Designing a minibinder against a PemK/MazF family toxin

The target is a PemK/MazF family toxin from a type II toxin-antitoxin system of Acidobacteriota. The binding site is a patch of short strands and adjoining loops that mixes nonpolar side chains, exposed backbone and charged groups.

Target sequence: MASNPCTPNVAPRRGEIWTAYLEPGAKQRHWVLIVSLDARNLSGHAFTVLAVPFASRIAEAPSTLVLPPGETGLPGVSCLRGHFIMTLPKSQLIERTPRSLSASRMREVSAAIRRSFDPEAP

Starting binder, 85 residues: SESERLARELERVMEEIERLLDELERTRDRERGAEIYDRAWDLLDRAIDLYIELYHRGAAREEWTRRLERIKARLWRWFLRRKQQ

Modelled complex:
Amino acid sequence: MASNPCTPNVAPRRGEIWTAYLEPGAKQRHWVLIVSLDARNLSGHAFTVLAVPFASRIAEAPSTLVLPPGETGLPGVSCLRGHFIMTLPKSQLIERTPRSLSASRMREVSAAIRRSFDPEAP
Amino acid sequence: SESERLARELERVMEEIERLLDELERTRDRERGAEIYDRAWDLLDRAIDLYIELYHRGAAREEWTRRLERIKARLWRWFLRRKQQ
């Protein structure tokens, strides 16, 4: 039988899309993007990741990256709001999807996140 | 079963969104269009919540993915049209 993708031995990696609970005790699952460096993601001494929950609703903002329909093959993965970056316990990650963003997209994600806090970001 | 209940609710919600989108695409009044657009997004948020639950239960169907993506594409066209006006 195939192992559960949320087992303790499955570490998240930057660019992967996971389901997660955003708060302790929450019952609603969300798509999240892993944005922390793999040094943190893979470390047995780091118990959290940095993640950005996806929004289904499209919004226009400097810190927002809009993903075209069909980009990931997952419904509701439409918009990534960089200002929604959060520290997320690894224990709240539920399931790794088979989808991840390309390296090119991850550079755009980094730029969007930077624009949420850095007045000098282009 | 609970999966069957969630599936029926998802299909009902998608059907309602599609009716709103049919109206939206016929509507020329900007204020009325914005109201329909916002309502359709509220329902899409609910549809996505249902889909994620069904996905977790192993009951998600590929046809729902395609249908939700088509709904998103129609809403995206409206969003882009507003930017050009």

All structures and outcomes here come from computational prediction, and none has been tested experimentally.

The starting binder meets the target with its second and third helices. On helix 2, binder D38, W41, D42 and D45 face the target loop from S56 to I58, while the stretch from I48 to H56 covers target Q28, R29, W31, P75 and G76. Helix 3 runs past target P75, G70, P69 and V66 to E60. Each trial makes one or more replacements in the reference, the best design so far, and is compared with it. Replacements always refer to the binder.

In trial 1, variant D42P/Y51Q/K72P is predicted to behave as a compromised binder. In the reference, D42 forms a salt bridge with target R57, Y51 rests on target W31 and P75, and K72 hydrogen bonds to target S78 and the backbone of V77. The variant has no reliable placement on the target. Proline disrupts helices, so putting one in each binding helix is a plausible cause, although the lost aromatic ring may also matter.

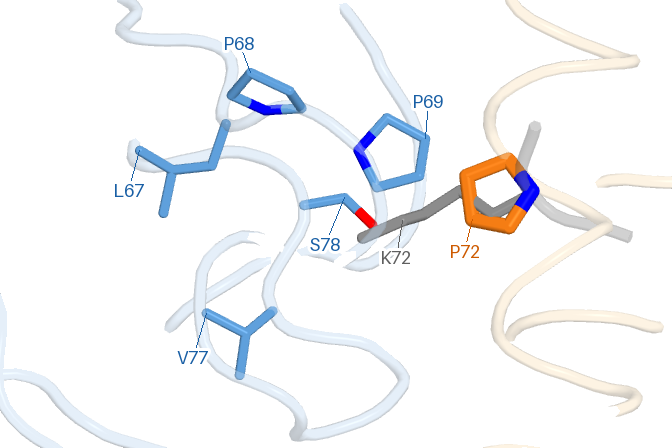
K72P, with the variant laid onto the earlier pose near target P69, V77 and S78; the old side chain is gray, the new one orange and the target's residues blue. These views use one predicted model apiece and draw its polar contacts as dashes; some don't hold up in repeat predictions, and the text doesn't count them.

For trial 2, our calculations indicate that D45Y disfavors complex formation. Binder D45 hydrogen bonds to target S56, and with tyrosine there the binding mode becomes uncertain. A large ring may be a poor substitute for a short carboxylate that reaches the serine.

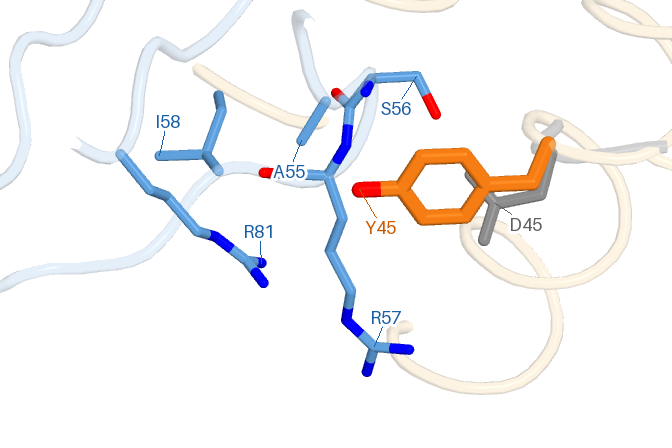
D45Y, with the variant laid onto the earlier pose near target S56, R57 and I58.

Trial 3 places D45E/I52L/E69S in the reference, which shifts predicted binding unfavorably. The original residues supply the bond to target S56, packing against target R29 and W31, and a hydrogen bond to the backbone of target G70, respectively. Two of the replacements look conservative, but they alter reach or branching. No dependable complex emerges, and the effects cannot be separated.

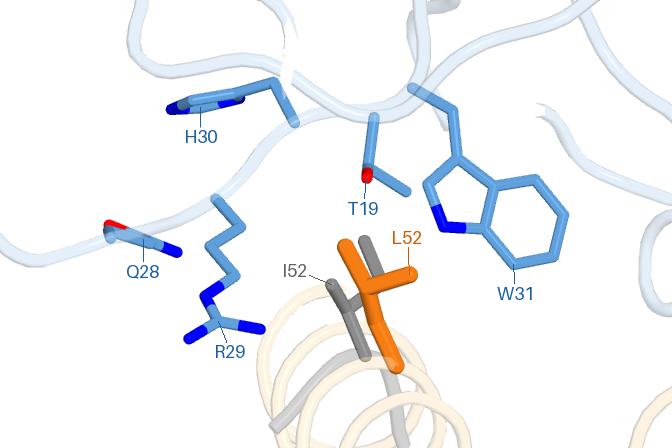
I52L beside target R29, H30 and W31.

Trial 4 is E69D, and the computed call is worse. Aspartate keeps the charge of binder E69 but is one methylene shorter, and the model cannot settle on a pose for it. The likely reading is that the carboxylate needs the full length of glutamate to reach the backbone of target G70.

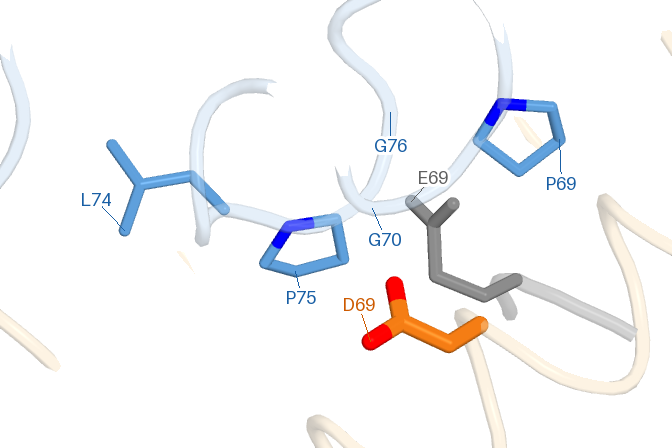
E69D beside target P69, G70 and P75.

In trial 5, our model suggests that T65H hinders recognition of the target. Binder T65 only grazes target G73 and P75, and the histidine variant is not placed with any certainty. The ring may crowd this loop, but such light contacts do not really explain the result.

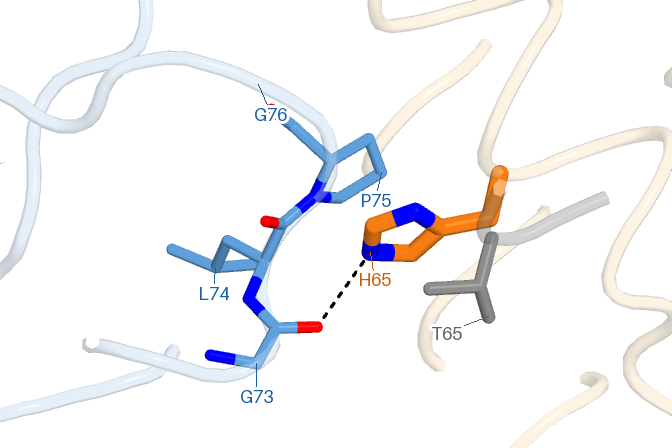
T65H beside target G73, L74 and P75.

The variant in trial 6, I48V/I52S/K72A, is expected to be a poorer binder. All of these replacements shrink a contacting side chain: I48 lies on target P75 and G76, I52 on target R29 and W31, and K72 on target P69 and S78. The variant lacks a well-defined pose, probably because it gives up nonpolar surface along with the lysine's hydrogen bonds.

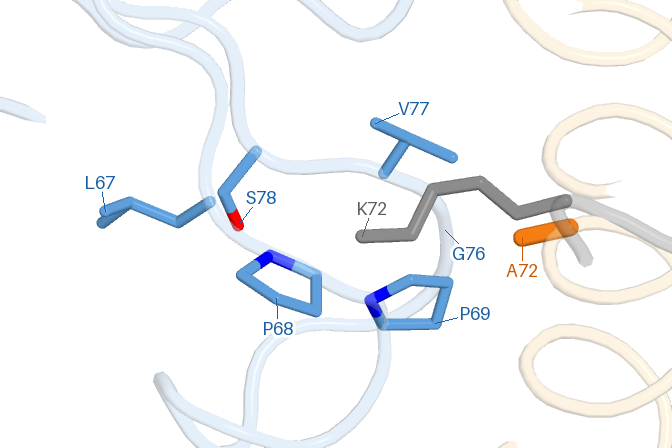
K72A beside target P69, V77 and S78.

Calculations for trial 7 indicate that I52L/L68R/K83R works against complex formation. Binder L68 sits against target P75, K83 pairs with target E60, and I52 touches target R29 and W31. Again the docking is unreliable. Arginine could in principle keep the salt bridge at 83, whereas at 68 it brings a charge to a nonpolar contact. That makes L68R a suspect, though I52L may contribute.

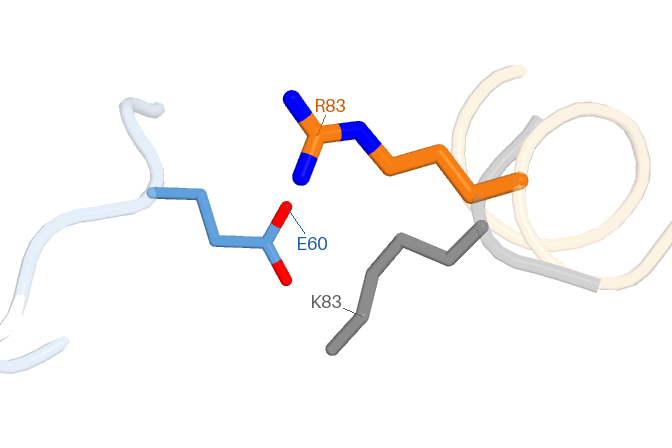
K83R, with the variant laid onto the earlier pose near target E60.

In trial 8, putting W41Q/W76Y/F79Y into the reference shifts predicted binding favorably. W41 lay across target S56, R57 and I58; the smaller Q41 stays against R57 and hydrogen bonds to both the side chain and the backbone of target S56. Y76 keeps the tryptophan's contacts with target I58, V66 and P69 and adds P68. Y79 still touches target I58, and its hydroxyl now hydrogen bonds to target E60. Binder H56 loses its hydrogen bond to target R29.

The gain plausibly comes from giving polar target groups a partner while keeping aromatic rings over the nonpolar ones, but no single replacement can be credited. This variant becomes the reference.

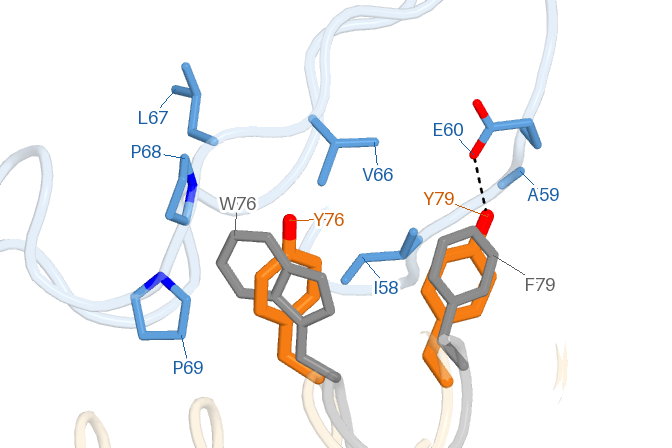
W76Y and F79Y beside target I58, E60, V66, P68 and P69.

Trial 9 is D45R/D49T/Y55L, and the predicted call is much worse. In the reference, D45 hydrogen bonds to target S56, D49 does the same with target Q28, and Y55 skims target E95, T97 and P98. The variant has no trustworthy pose. Arginine at 45 reverses a charge close to target R57, so repulsion is a reasonable guess, though the trial does not isolate it.

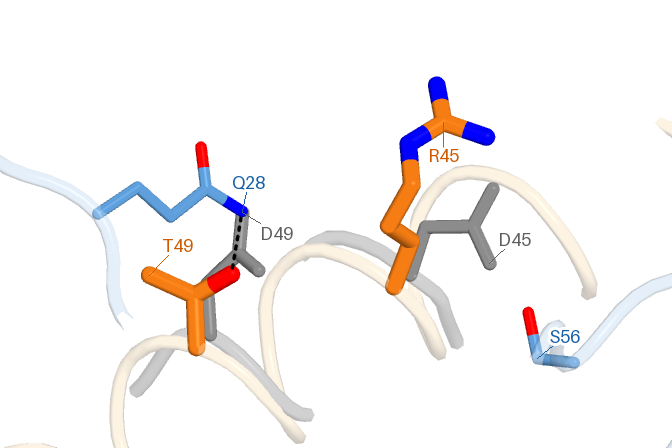
D49T and D45R beside target Q28 and S56.

For trial 10, the model suggests that L44V/D49T/K72Y enhances recognition of the target. V44, like the leucine, only brushes target S56, and T49 preserves the hydrogen bond and packing with target Q28. The clearest change is at 72. The lysine had a hydrogen bond to target S78, while the tyrosine fits against target I58, P69 and S78 and hydrogen bonds to the backbone of target L67. Elsewhere, binder Q41 trades its bonds to target S56 for one to the backbone of I58, Y79 reaches target V66, and H56 loses a bond to target E95.

A ring with a polar tip seems well suited to this mix of nonpolar surface and exposed backbone, although K72Y is not tested alone. The result also shows that D49T can be tolerated, which points toward D45R or Y55L in trial 9. All three replacements are carried into the new reference.

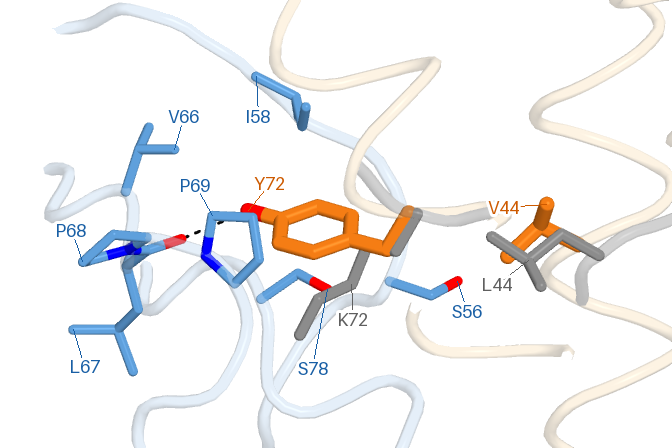
K72Y and L44V with target S56, I58, L67, P69 and S78.

In trial 11, variant I48F/Y55E/L75M is predicted to be a severely compromised binder. Compared with I48 on target P75 and G76, F48 spreads to target W31, S56 and V77 but leaves P75. Y55 now lies against target W31 in the reference, and E55 hardly reaches it. M75 loses the leucine's faint contact with target I58. An oversized residue at 48 and the missing ring at 55 could each be responsible.

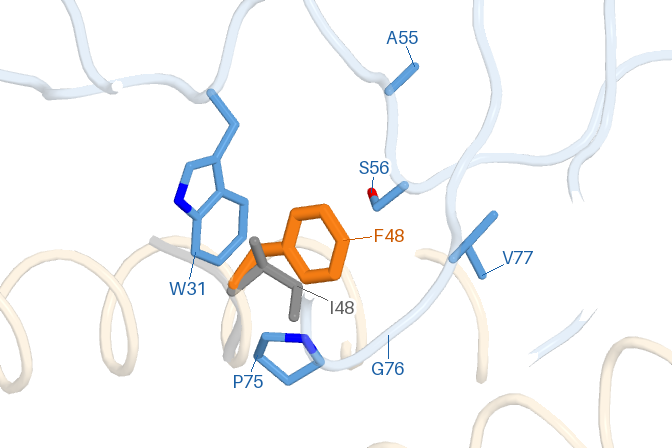
I48F beside target W31, S56, P75, G76 and V77.

Our calculations for trial 12 indicate that Q41I/I52Q/Y55H strongly disfavors complex formation. I41 still touches target R57 but cannot hydrogen bond to the backbone of I58. Q52 keeps target W31 and loses R29, and H55 makes no lasting contact where tyrosine met W31. Farther off, binder E69 loses its bond to target G70 and K83 its salt bridge to target E60. Weaker nonpolar cover around target W31 and the lost bond at 41 may together unsettle the interface.

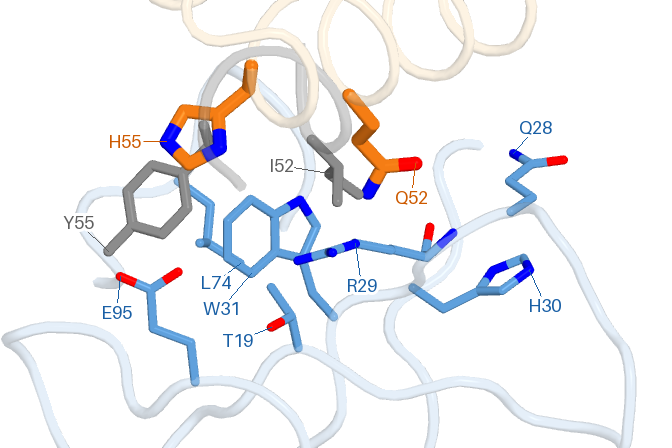
I52Q and Y55H beside target R29, H30, W31 and E95.

In trial 13, A73L moves predicted binding in the unfavorable direction. Alanine and leucine both rest against target P69, so the larger side chain finds no new partner. The contacts do not account for the loss, though there may simply be little room here.

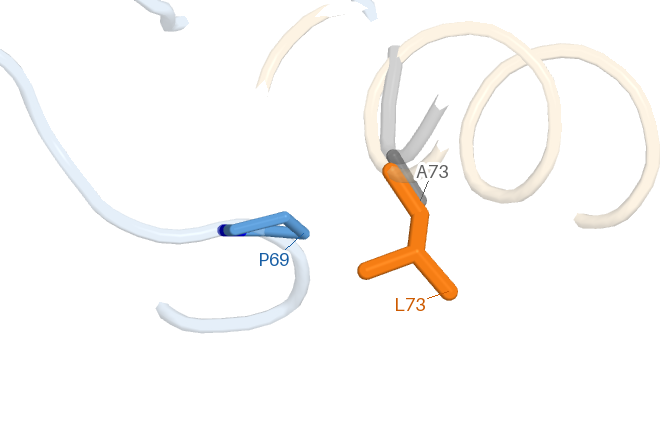
A73L beside target P69.

Trial 14 is Q84A, and the computed call is better. Neither glutamine nor alanine makes a steady contact with the target, so the interface offers no explanation. Alanine favors helices and might steady the end of helix 3, but this is conjecture. Q84A joins the reference.

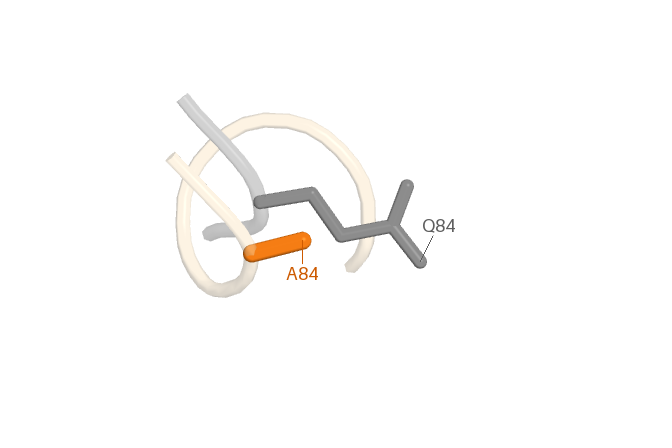
Q84A, with no target residue close enough to be drawn.

In trial 15, our model suggests that D45E/I48M/E69D greatly hinders recognition. E45 lies against target S56 and R57 without the aspartate's hydrogen bond. D69 no longer bonds to the backbone of target G70 and merely skirts L74, P75 and G76, consistent with the reading of trial 4. M48 extends to target W31 and S56 and leaves G76. Binder T49 and Y72 also lose hydrogen bonds, to target Q28 and the backbone of S78, and Y55 comes off target W31. Both acids keep their charge yet lose their bonds, which suggests that length matters at these positions.

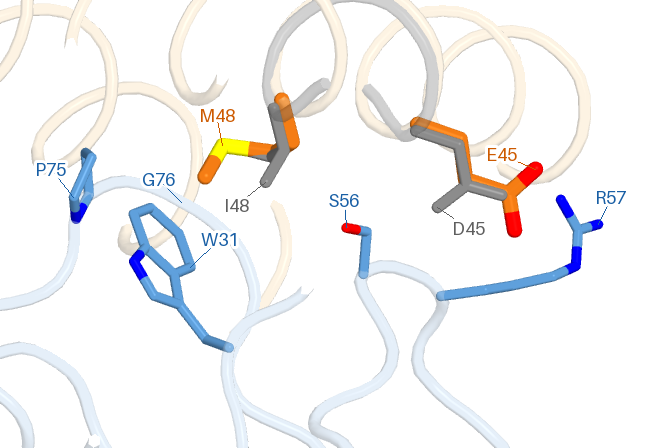
I48M and D45E beside target W31, S56, R57, P75 and G76.

Trial 16 introduces Y51W, and the variant is expected to behave as a far weaker binder. Tryptophan touches the same target residues as tyrosine, W31 and P75, but other contacts change. Binder Y55 leaves target W31, I52 leaves target H30, and Y72 loses its bond to the backbone of target S78, while Q41 gains contact with target I58. The wider ring may wedge its neighbors away from the surface.

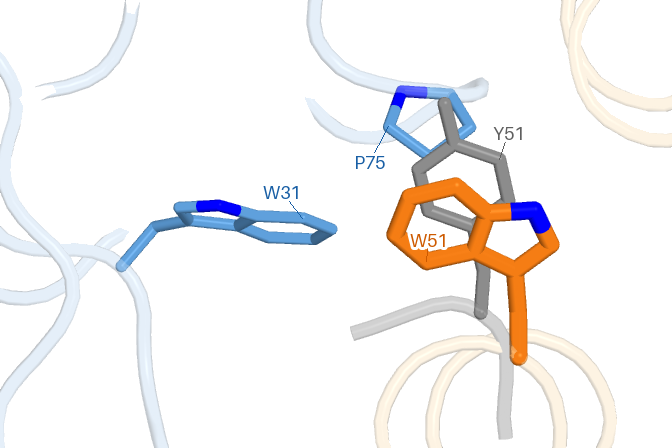
Y51W beside target W31 and P75.

For trial 17, calculations indicate that I48M alone strongly disfavors complex formation. Methionine keeps the isoleucine's contacts with target P75 and G76 and adds W31. Binder Q41, I52 and E69 gain contacts too, with target I58, T19 and P75, but T49 loses both its hydrogen bond and its packing with target Q28. Touching more of the target does not guarantee a better design. The long, flexible side chain may seat helix 2 less well than branched isoleucine, and it could explain much of trial 15.

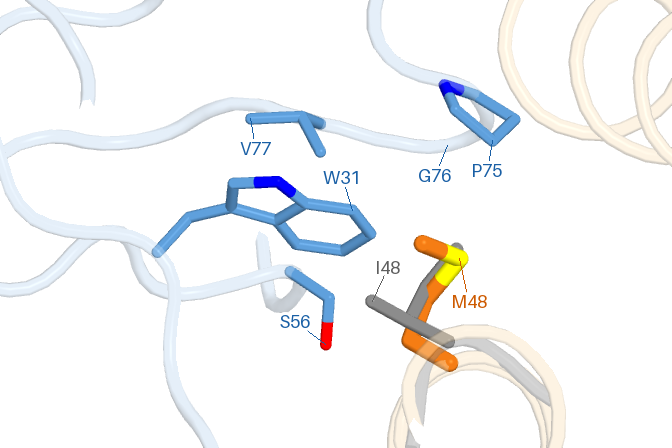
I48M beside target W31, P75 and G76.

In trial 18, D38E/Y51Q/E69K shifts predicted binding sharply for the worse. In the reference, D38 forms a salt bridge with target R57, Y51 spans target W31 and P75, and E69 bonds to the backbone of target G70. The variant cannot be placed reliably. Glutamine removes the ring at 51, and lysine cannot accept a hydrogen bond as glutamate does. Either could be costly, and the effect of D38E remains unknown.

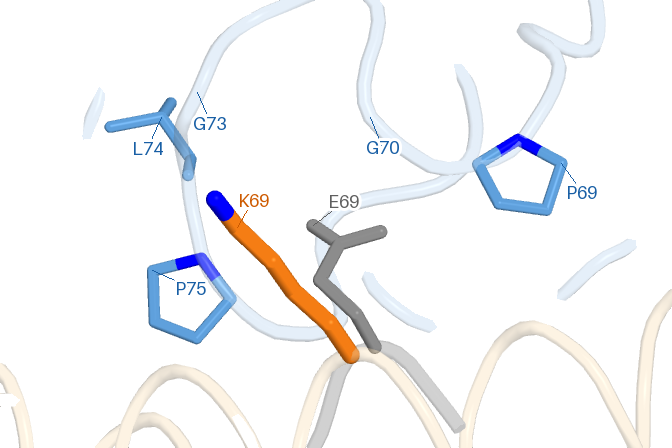
E69K beside target P69, G70 and P75.

The best design overall is the one from trial 14, which carries W41Q/L44V/D49T/K72Y/W76Y/F79Y/Q84A. It is predicted to be far better than the starting binder, and its interface is modelled with confidence.

Final binder: SESERLARELERVMEEIERLLDELERTRDRERGAEIYDRAQDLVDRAITLYIELYHRGAAREEWTRRLERIYARLYRWYLRRKAQ

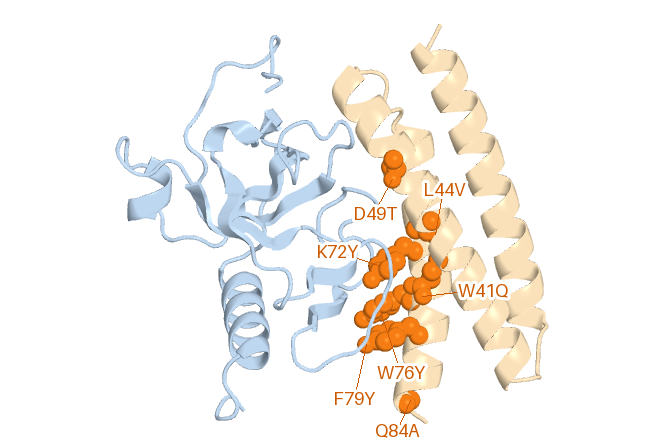
The final complex, with the target pale blue, the binder pale orange and the side chains that differ from the start shown as orange spheres.

On helix 2, the predictions favor a closely fitted nonpolar group over target W31 and P75: isoleucine at binder 48 and 52 and tyrosine at 51 and 55, supported by L68 from helix 3. The evidence is firmest at 48 and 51, where single replacements are costly. Polar residues flank this group. Binder D38 and D42 pair with target R57, Q41 bonds to the backbone of target I58, and the short acid D45 bonds to target S56. Binder T49 meets target Q28, and E53 and H56 engage target R29.

On helix 3, they favor tyrosines at binder 72, 76 and 79 over the target's I58, V66 and P69 patch, with Y72 also bonding to target backbone, although these arrived in combinations. They also favor a full-length glutamate at 69 for target G70 and small side chains at 65 and 73. Alanine is preferred at 84, away from the interface.

The changes to avoid, on these predictions, are longer or bulkier side chains at 48, 51, 65 and 73, and any change of length or charge at 45 and 69. Prolines within the binding helices and polar replacements in the nonpolar group also appear unfavorable, though they are tested only alongside other changes.